# Antibody Fv variants against bacterial mannose-6-phosphate isomerase

Target, mannose-6-phosphate isomerase: MDRVEREARPWGGFEVLHEEAGFKVKRIEITPGERISLQLHRHRSEHWFVVLGEGLAITGNQETSVSPGASLDIGRNVKHRIENTGQCPLVFIEVQFGEVLDEGDLVRLEDDYGRAT

Starting Fv, numbered sequentially along each chain: VH: EVQLVESGGGLVQPGGSLRLSCAASGFTEGHYTDNWVRQAPGKGLEWVSWISYGGIRSYYADSVKGRFTISRDNAKNSLSLQMNSLRDEDTAVYYCARSIYSSLRFGMSVWGQGTTVTVSS VL: DIQMTQSPSSVSASVGDRVTITCRASQGINNYLAWYQQKPGKAPKFLIYAASNLQSGVPSRFSGSGSGTDFTLTISSLQPEDFATYYCLQMYGKFSTFGGGTKVEIK

Computed backbone of the complex, before any changes:
Amino acid sequence: MDRVEREARPWGGFEVLHEEAGFKVKRIEITPGERISLQLHRHRSEHWFVVLGEGLAITGNQETSVSPGASLDIGRNVKHRIENTGQCPLVFIEVQFGEVLDEGDLVRLEDDYGRAT
Amino acid sequence: EVQLVESGGGLVQPGGSLRLSCAASGFTEGHYTDNWVRQAPGKGLEWVSWISYGGIRSYYADSVKGRFTISRDNAKNSLSLQMNSLRDEDTAVYYCARSIYSSLRFGMSVWGQGTTVTVSS
Amino acid sequence: DIQMTQSPSSVSASVGDRVTITCRASQGINNYLAWYQQKPGKAPKFLIYAASNLQSGVPSRFSGSGSGTDFTLTISSLQPEDFATYYCLQMYGKFSTFGGGTKVEIK
């Protein structure tokens, strides 16, 4: 059993729970009042399942309030973002699948922390 | 050995303004939100405001909305509360408090000792 | 606004007594509730998060329970250092509300 890799980010952080050819599973945690960049991926799709907290998700041009048990599908080249709109950690499971699961497959469109472009 | 220290309290007339500061020290890296909480003489605790780690979101109790502004400067490890249009009911001890997010924990875990604001003619 | 109704407002008790304090929310707040202890002239001390989880360093005689609208703080055997005022805090969504407080006094 390998140790879970944990990575910090300005909005919180994540752990890679499992990685295998064709898919990767991450546990993502967002601090209250923070959000990930508005982003898209060229070569992968994602499924999000919320396990804790309250948030507002963007997929394409839709905004969706999320809470535990909510899920979203995100296709290739679909812009997406999620914000923690509550006062506890927002935690969700992300399943990535596709040809390229490298963390470099990322286009940031907007970022609160100056990492876009 | 984490510490929060409030300053800037004092005596002010109704309609006046005052700016409170909160200096943070001893904290390591991490994600947190900052709060102001007040307590009028002989009364209970009242939440006033909180601000997100990045400063992008701030929220206020209805009693102070439009009059008070919370802000932070992460480079200086400081939190501020600008208080305008002060009223007699704003008289209180004002605490700054920090919520540190770790392992699904949440809540205001670190508190300053408070600074006193007196609004009186 | 979510109102928090805390009761009793005060209780007179002896060392060794079991003390129970309740908070009721005006709407469902899941388990987004915390408990704080405050002694005169001091800042509040964080006791319990998420309704039932003890903060590090809090004695095991403290326990919390409840979800939704009804919550309880219990001190199983009151100690001399437990004479204080206790507050619940709801943290549901963007805004927070303290309960009115419960003063625990020596009998």

All structures and effects come from comparing computed models, not from measurement.

## Round 1: heavy F106Q, light M91T

Following F to Q at heavy position 106 and M to T at light position 91, the binder is predicted to bind far less tightly than the start. Heavy F106 originally rests against target C88 and P89, and light M91 against target Q87. The variant cannot be placed reliably, so lost hydrophobic packing is only a plausible cause.

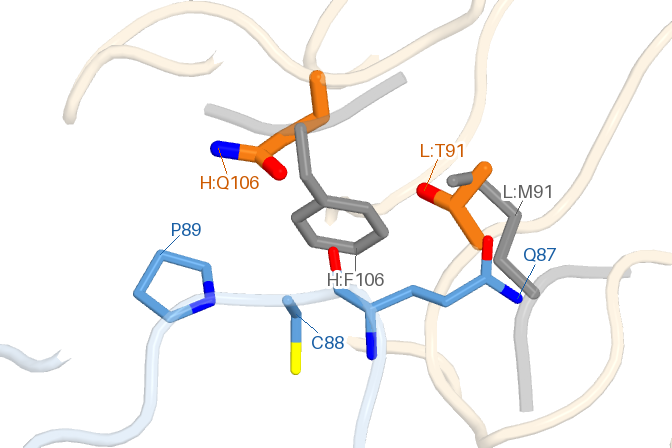
Heavy F106Q and light M91T (old side chains gray, new orange) beside target Q87, C88 and P89 (blue). Dashes in these pictures mark polar contacts in a single prediction; the text goes by what most predictions agree on, which may be fewer bonds.

## Round 2: heavy W50L

W to L at heavy position 50: predicted binding is down against the start. Tryptophan spans target P32 and Q87, while the smaller leucine reaches only Q87. The light chain's backbone hydrogen bonds to Q87 also rearrange, suggesting that the broad ring helps organize this patch.

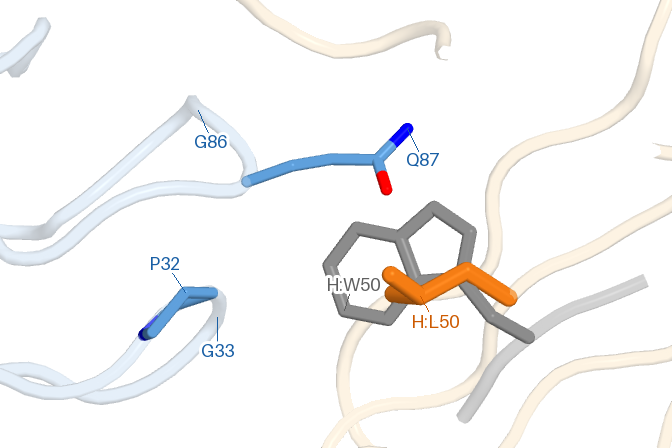
Heavy W50L with target P32, G33, G86 and Q87.

## Round 3: heavy Y32E, light Y32R

The variant with Y to E at heavy position 32 and Y to R at light position 32 is modelled as about as good a binder as the start. Light R32 replaces a hydrogen bond to target E54 with a salt bridge, apparently an even trade. Heavy position 32 only grazes target T31 either way. Neither edit is kept.

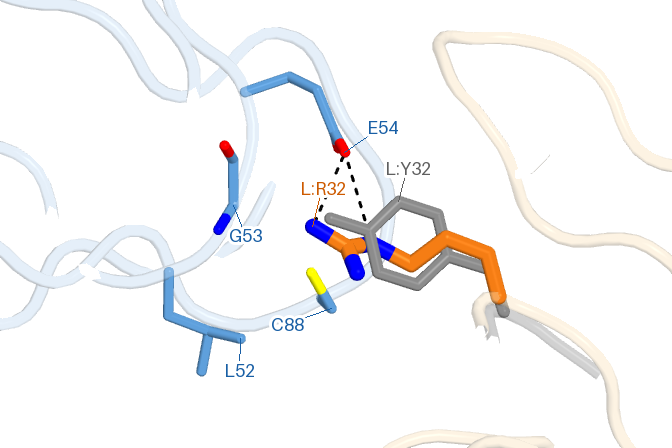
Light Y32R with target L52, G53, E54 and C88.

## Round 4: light M91T, S96L

M to T at light position 91 with S to L at light position 96 yields a binder expected to grip less firmly than the start. Both original residues meet target Q87, and leucine cannot supply serine's side-chain hydrogen bond. That may matter, but there is no dependable structure to check.

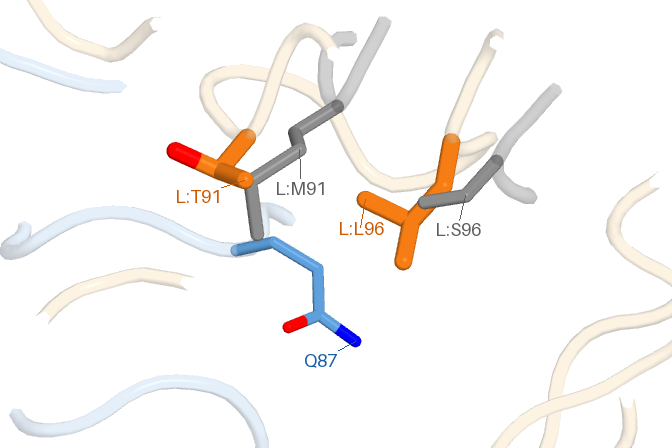
Light M91T and S96L with target Q87.

## Round 5: heavy G54P, light Y32F

Introduced together, G to P at heavy position 54 and Y to F at light position 32 are roughly neutral for predicted binding. Heavy positions 53 and 54 lose their backbone hydrogen bonds to target E34, and light F32 lacks the hydroxyl that bonded target E54. New packing, proline against E34 and phenylalanine against target L52, may compensate. Neither edit is kept.

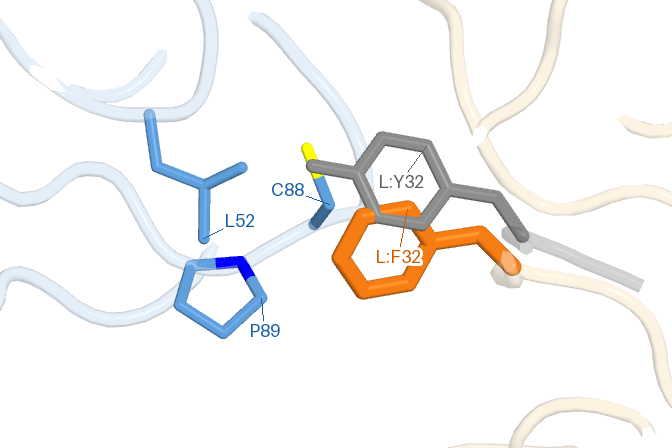
Light Y32F with target L52, C88 and P89, the old binder laid onto the new pose.

## Round 6: heavy H31R, Y53N

The binder with H to R at heavy position 31 and Y to N at heavy position 53 is a stronger predicted hit than the start. Arginine keeps the hydrogen bonds to the backbone of target R9, P10 and G12, and its long side chain adds packing against P10. Asparagine preserves the backbone bond to target E34. Nearby, heavy I56 reaches target Y113 and heavy R57 bonds to the backbone of target G33. Neither edit can be credited alone, and both carry forward.

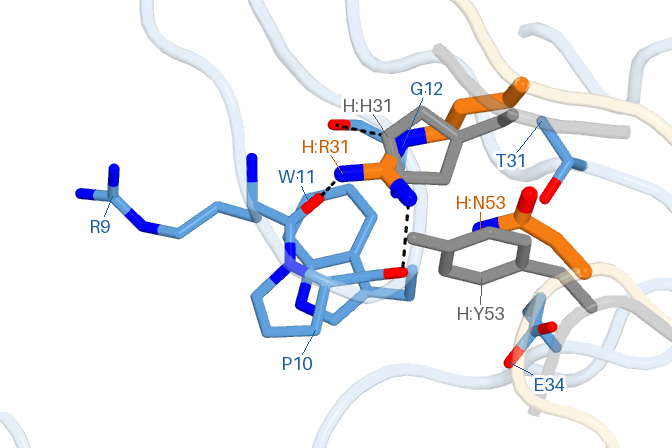
Heavy H31R and Y53N with target R9, P10, W11, G12, T31 and E34.

## Round 7: heavy S52D, light M91L, G93R

Following S to D at heavy position 52, M to L at light position 91 and G to R at light position 93, predicted binding is far weaker than in the best design so far. Aspartate brings a negative charge close to target E34, a likely penalty. Both edited light residues still contact target Q87, but heavy Y101 and light F95 lose their hydrogen bonds to it.

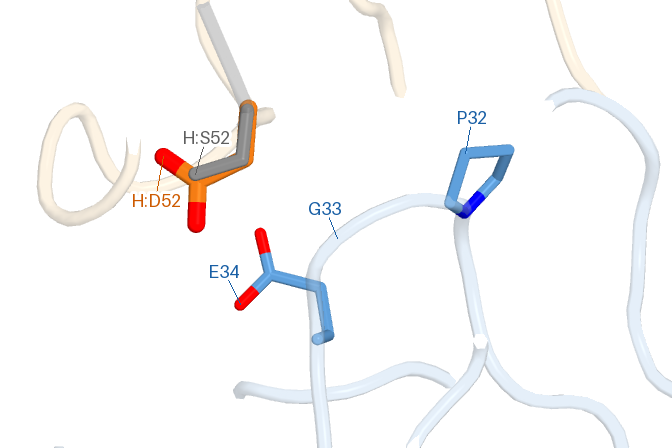
Heavy S52D with target P32, G33 and E34.

## Round 8: heavy S52L

S to L at heavy position 52: computed binding is sharply down against the round 6 design. Serine sits directly against target G33, probably leaving no room for leucine, although the variant's placement is too uncertain to show a clash.

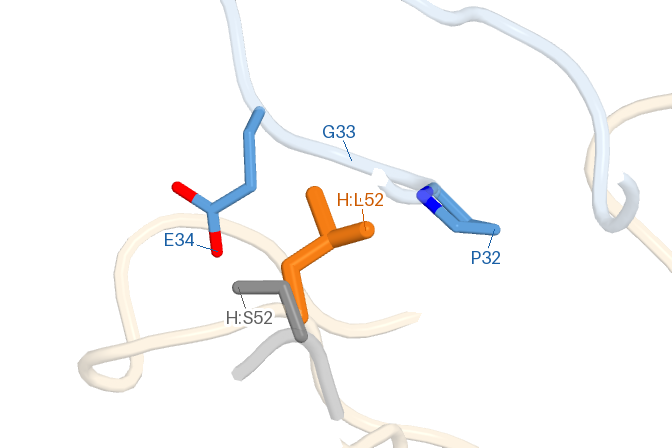
Heavy S52L with target P32, G33 and E34, the variant laid onto the earlier design's pose.

## Round 9: heavy N53R, F106W, light K94Q

The variant with N to R at heavy position 53, F to W at heavy position 106 and K to Q at light position 94 is a better predicted binder than the round 6 design. Tryptophan offers target C88 and P89 a larger ring, arginine retains the backbone bond to target E34, and glutamine only brushes target T85, where lysine packed. Heavy R31 exchanges its contacts with target R9 and P10 for a salt bridge to target E29. The ring or the bridge could explain the gain. All three edits carry forward.

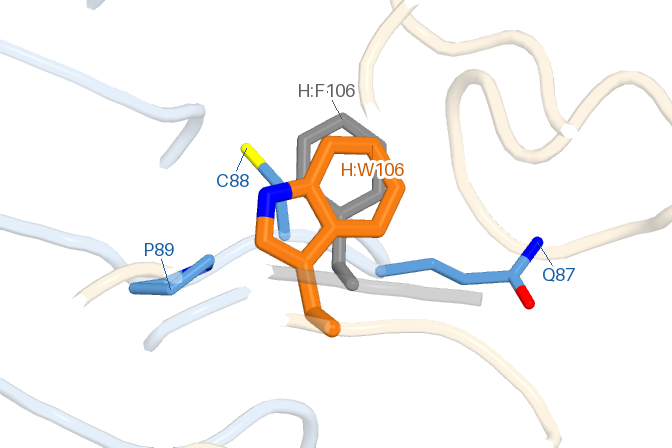
Heavy F106W with target Q87, C88 and P89.

## Round 10: heavy W50Y, R53F, light Y32E

Combining W to Y at heavy position 50, R to F at heavy position 53 and Y to E at light position 32 yields a far weaker predicted grip than the best design so far. No trustworthy pose emerges. Tyrosine may cover target P32, G33 and Q87 less fully, and glutamate may repel target E54, formerly a hydrogen-bond partner.

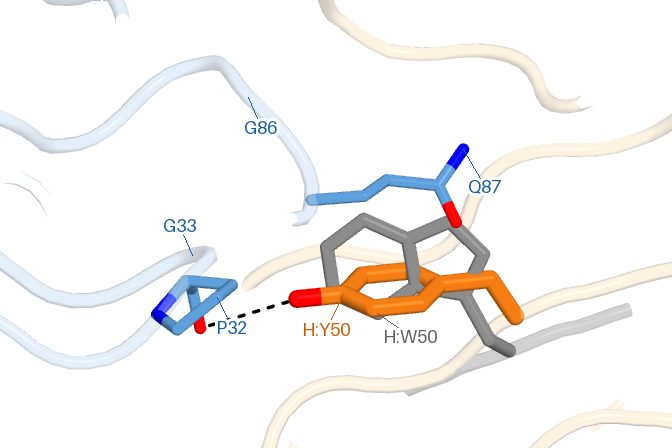
Heavy W50Y with target P32, G33, G86 and Q87.

## Round 11: heavy G54L, Y101D

Introduced into the round 9 design, G to L at heavy position 54 and Y to D at heavy position 101 are a large setback for predicted binding. Tyrosine lies across target T31, P32, C88 and P89 and bonds to the Q87 backbone, whereas aspartate retains only T31. Leucine touches target D112 but gives up the backbone bond to target E34. The binder shifts, plausibly because the ring bridging two target loops is gone.

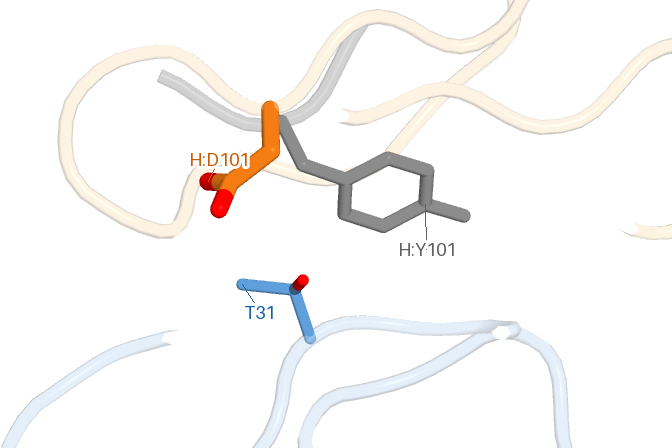
Heavy Y101D with target T31, the old binder laid onto the new pose.

## Round 12: heavy S52V, light M91W

The binder with S to V at heavy position 52 and M to W at light position 91 is a much weaker predicted hit than the best design so far. Added bulk may crowd target G33 and Q87, where the original residues rest, but the modelled arrangement is unreliable.

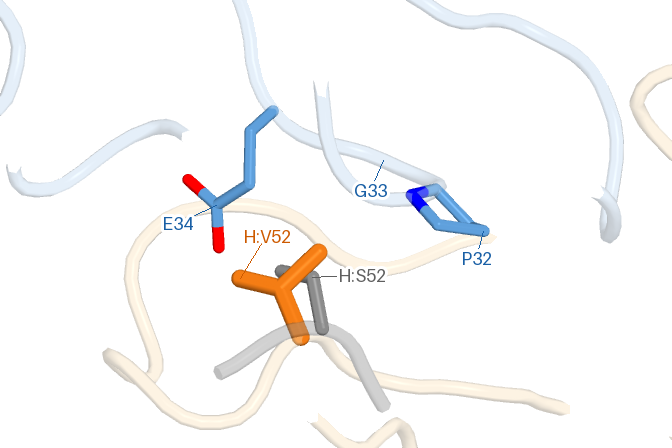
Heavy S52V with target P32, G33 and E34.

## Round 13: heavy W50Y, Y101L, light Y32A

Following W to Y at heavy position 50, Y to L at heavy position 101 and Y to A at light position 32, the binder is expected to bind far less tightly than the round 9 design. Heavy Y50 loses target P32 and G33, heavy L101 loses target Q87, C88 and P89, and light A32 loses target E54. The pose moves, probably because three aromatic side chains shrink at once.

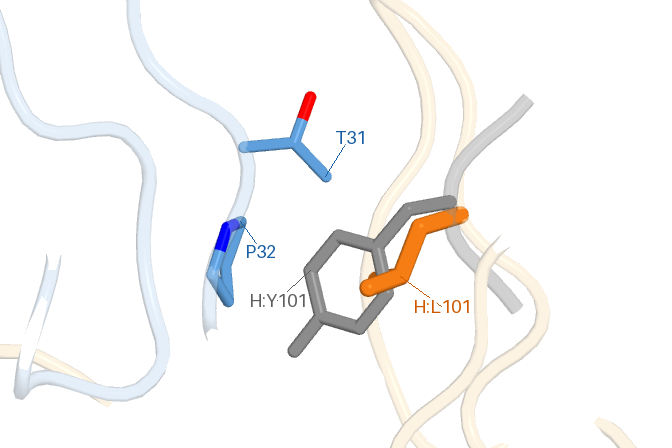
Heavy Y101L with target T31 and P32, the old binder laid onto the new pose.

## Round 14: heavy R57N, light Y32F, F95S

R to N at heavy position 57, Y to F at light position 32 and F to S at light position 95: modelled binding is far down against the best design so far. Asparagine reduces the salt bridge with target E83 to a hydrogen bond, light F32 drops the bond to target E54, and serine keeps the backbone bond to target Q87. Since light F32 is tolerated in round 5, the lost bridge or the missing light F95 ring seems the likelier cause.

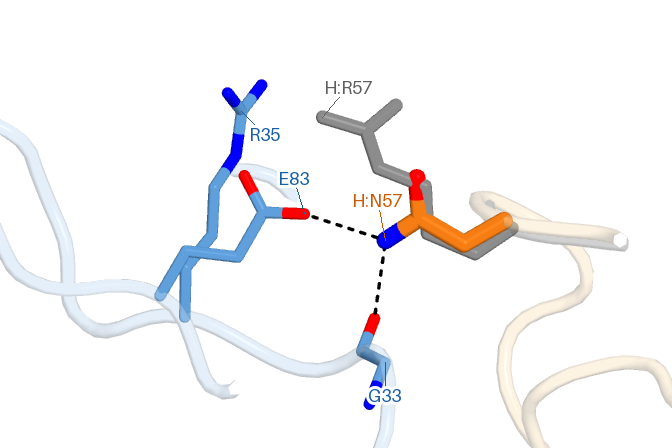
Heavy R57N with target G33, R35 and E83.

## Round 15: heavy W106Y

The variant with W to Y at heavy position 106 is predicted to be a better binder than the round 9 design. Tyrosine holds target C88 and P89 and also reaches Q87, while heavy L104 gains contact with target L52. A slimmer ring with a polar tip seems to suit this partly polar patch, and the edit is kept.

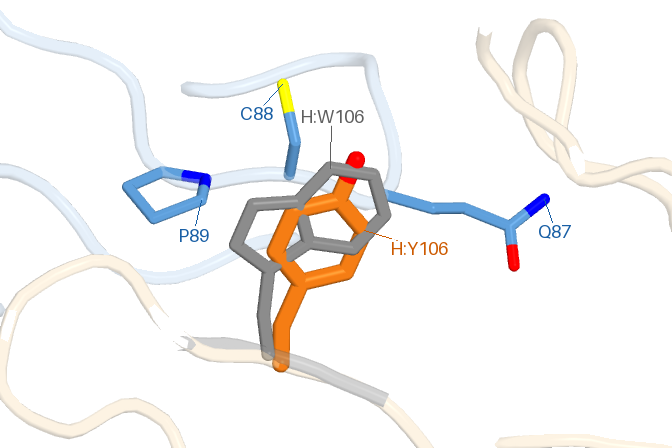
Heavy W106Y with target Q87, C88 and P89.

## The resulting design: heavy H31R, Y53R, F106Y, light K94Q

The round 15 design is the best overall, with far better predicted binding than the start and a confidently modelled interface: VH: EVQLVESGGGLVQPGGSLRLSCAASGFTEGRYTDNWVRQAPGKGLEWVSWISRGGIRSYYADSVKGRFTISRDNAKNSLSLQMNSLRDEDTAVYYCARSIYSSLRYGMSVWGQGTTVTVSS VL: DIQMTQSPSSVSASVGDRVTITCRASQGINNYLAWYQQKPGKAPKFLIYAASNLQSGVPSRFSGSGSGTDFTLTISSLQPEDFATYYCLQMYGQFSTFGGGTKVEIK

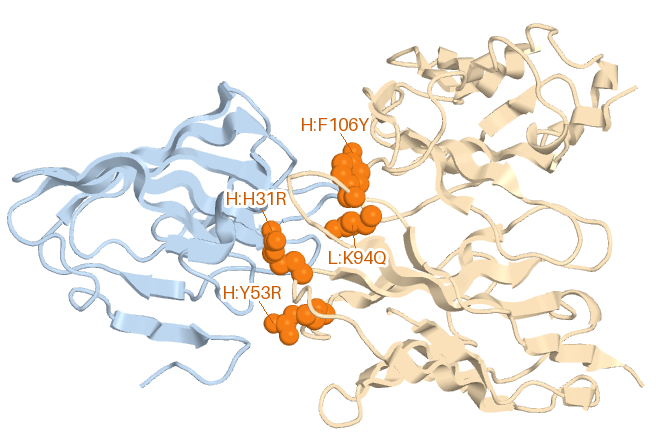
The final complex, target pale blue and binder pale orange, with side chains that differ from the start as orange spheres.

## What this target wants

The predictions favor aromatic cover over the target loops at T31 to G33 and Q87 to P89, supplied by heavy W50, Y101 and Y106. Single edits support the choices at 50 and 106, while Y101 rests on contacts and combined edits. Target Q87 is further held by light M91 packing, the light S96 hydroxyl and the neighboring backbone.

Around that core, the models favor arginine at heavy 31, facing target D2 and E29, and at heavy 57, facing target E83. Heavy 52 is best left as a small serine. Heavy 53 bonds to target E34 through its backbone and accepts varied side chains, and light 32 appears to tolerate tyrosine, phenylalanine or arginine.

The predictions argue against bulk at heavy 52 and a smaller residue at heavy 50. On the weaker evidence of combined edits, they also disfavor acidic residues near target E34 or E54, removing the rings at heavy 101 or 106, and replacing light M91.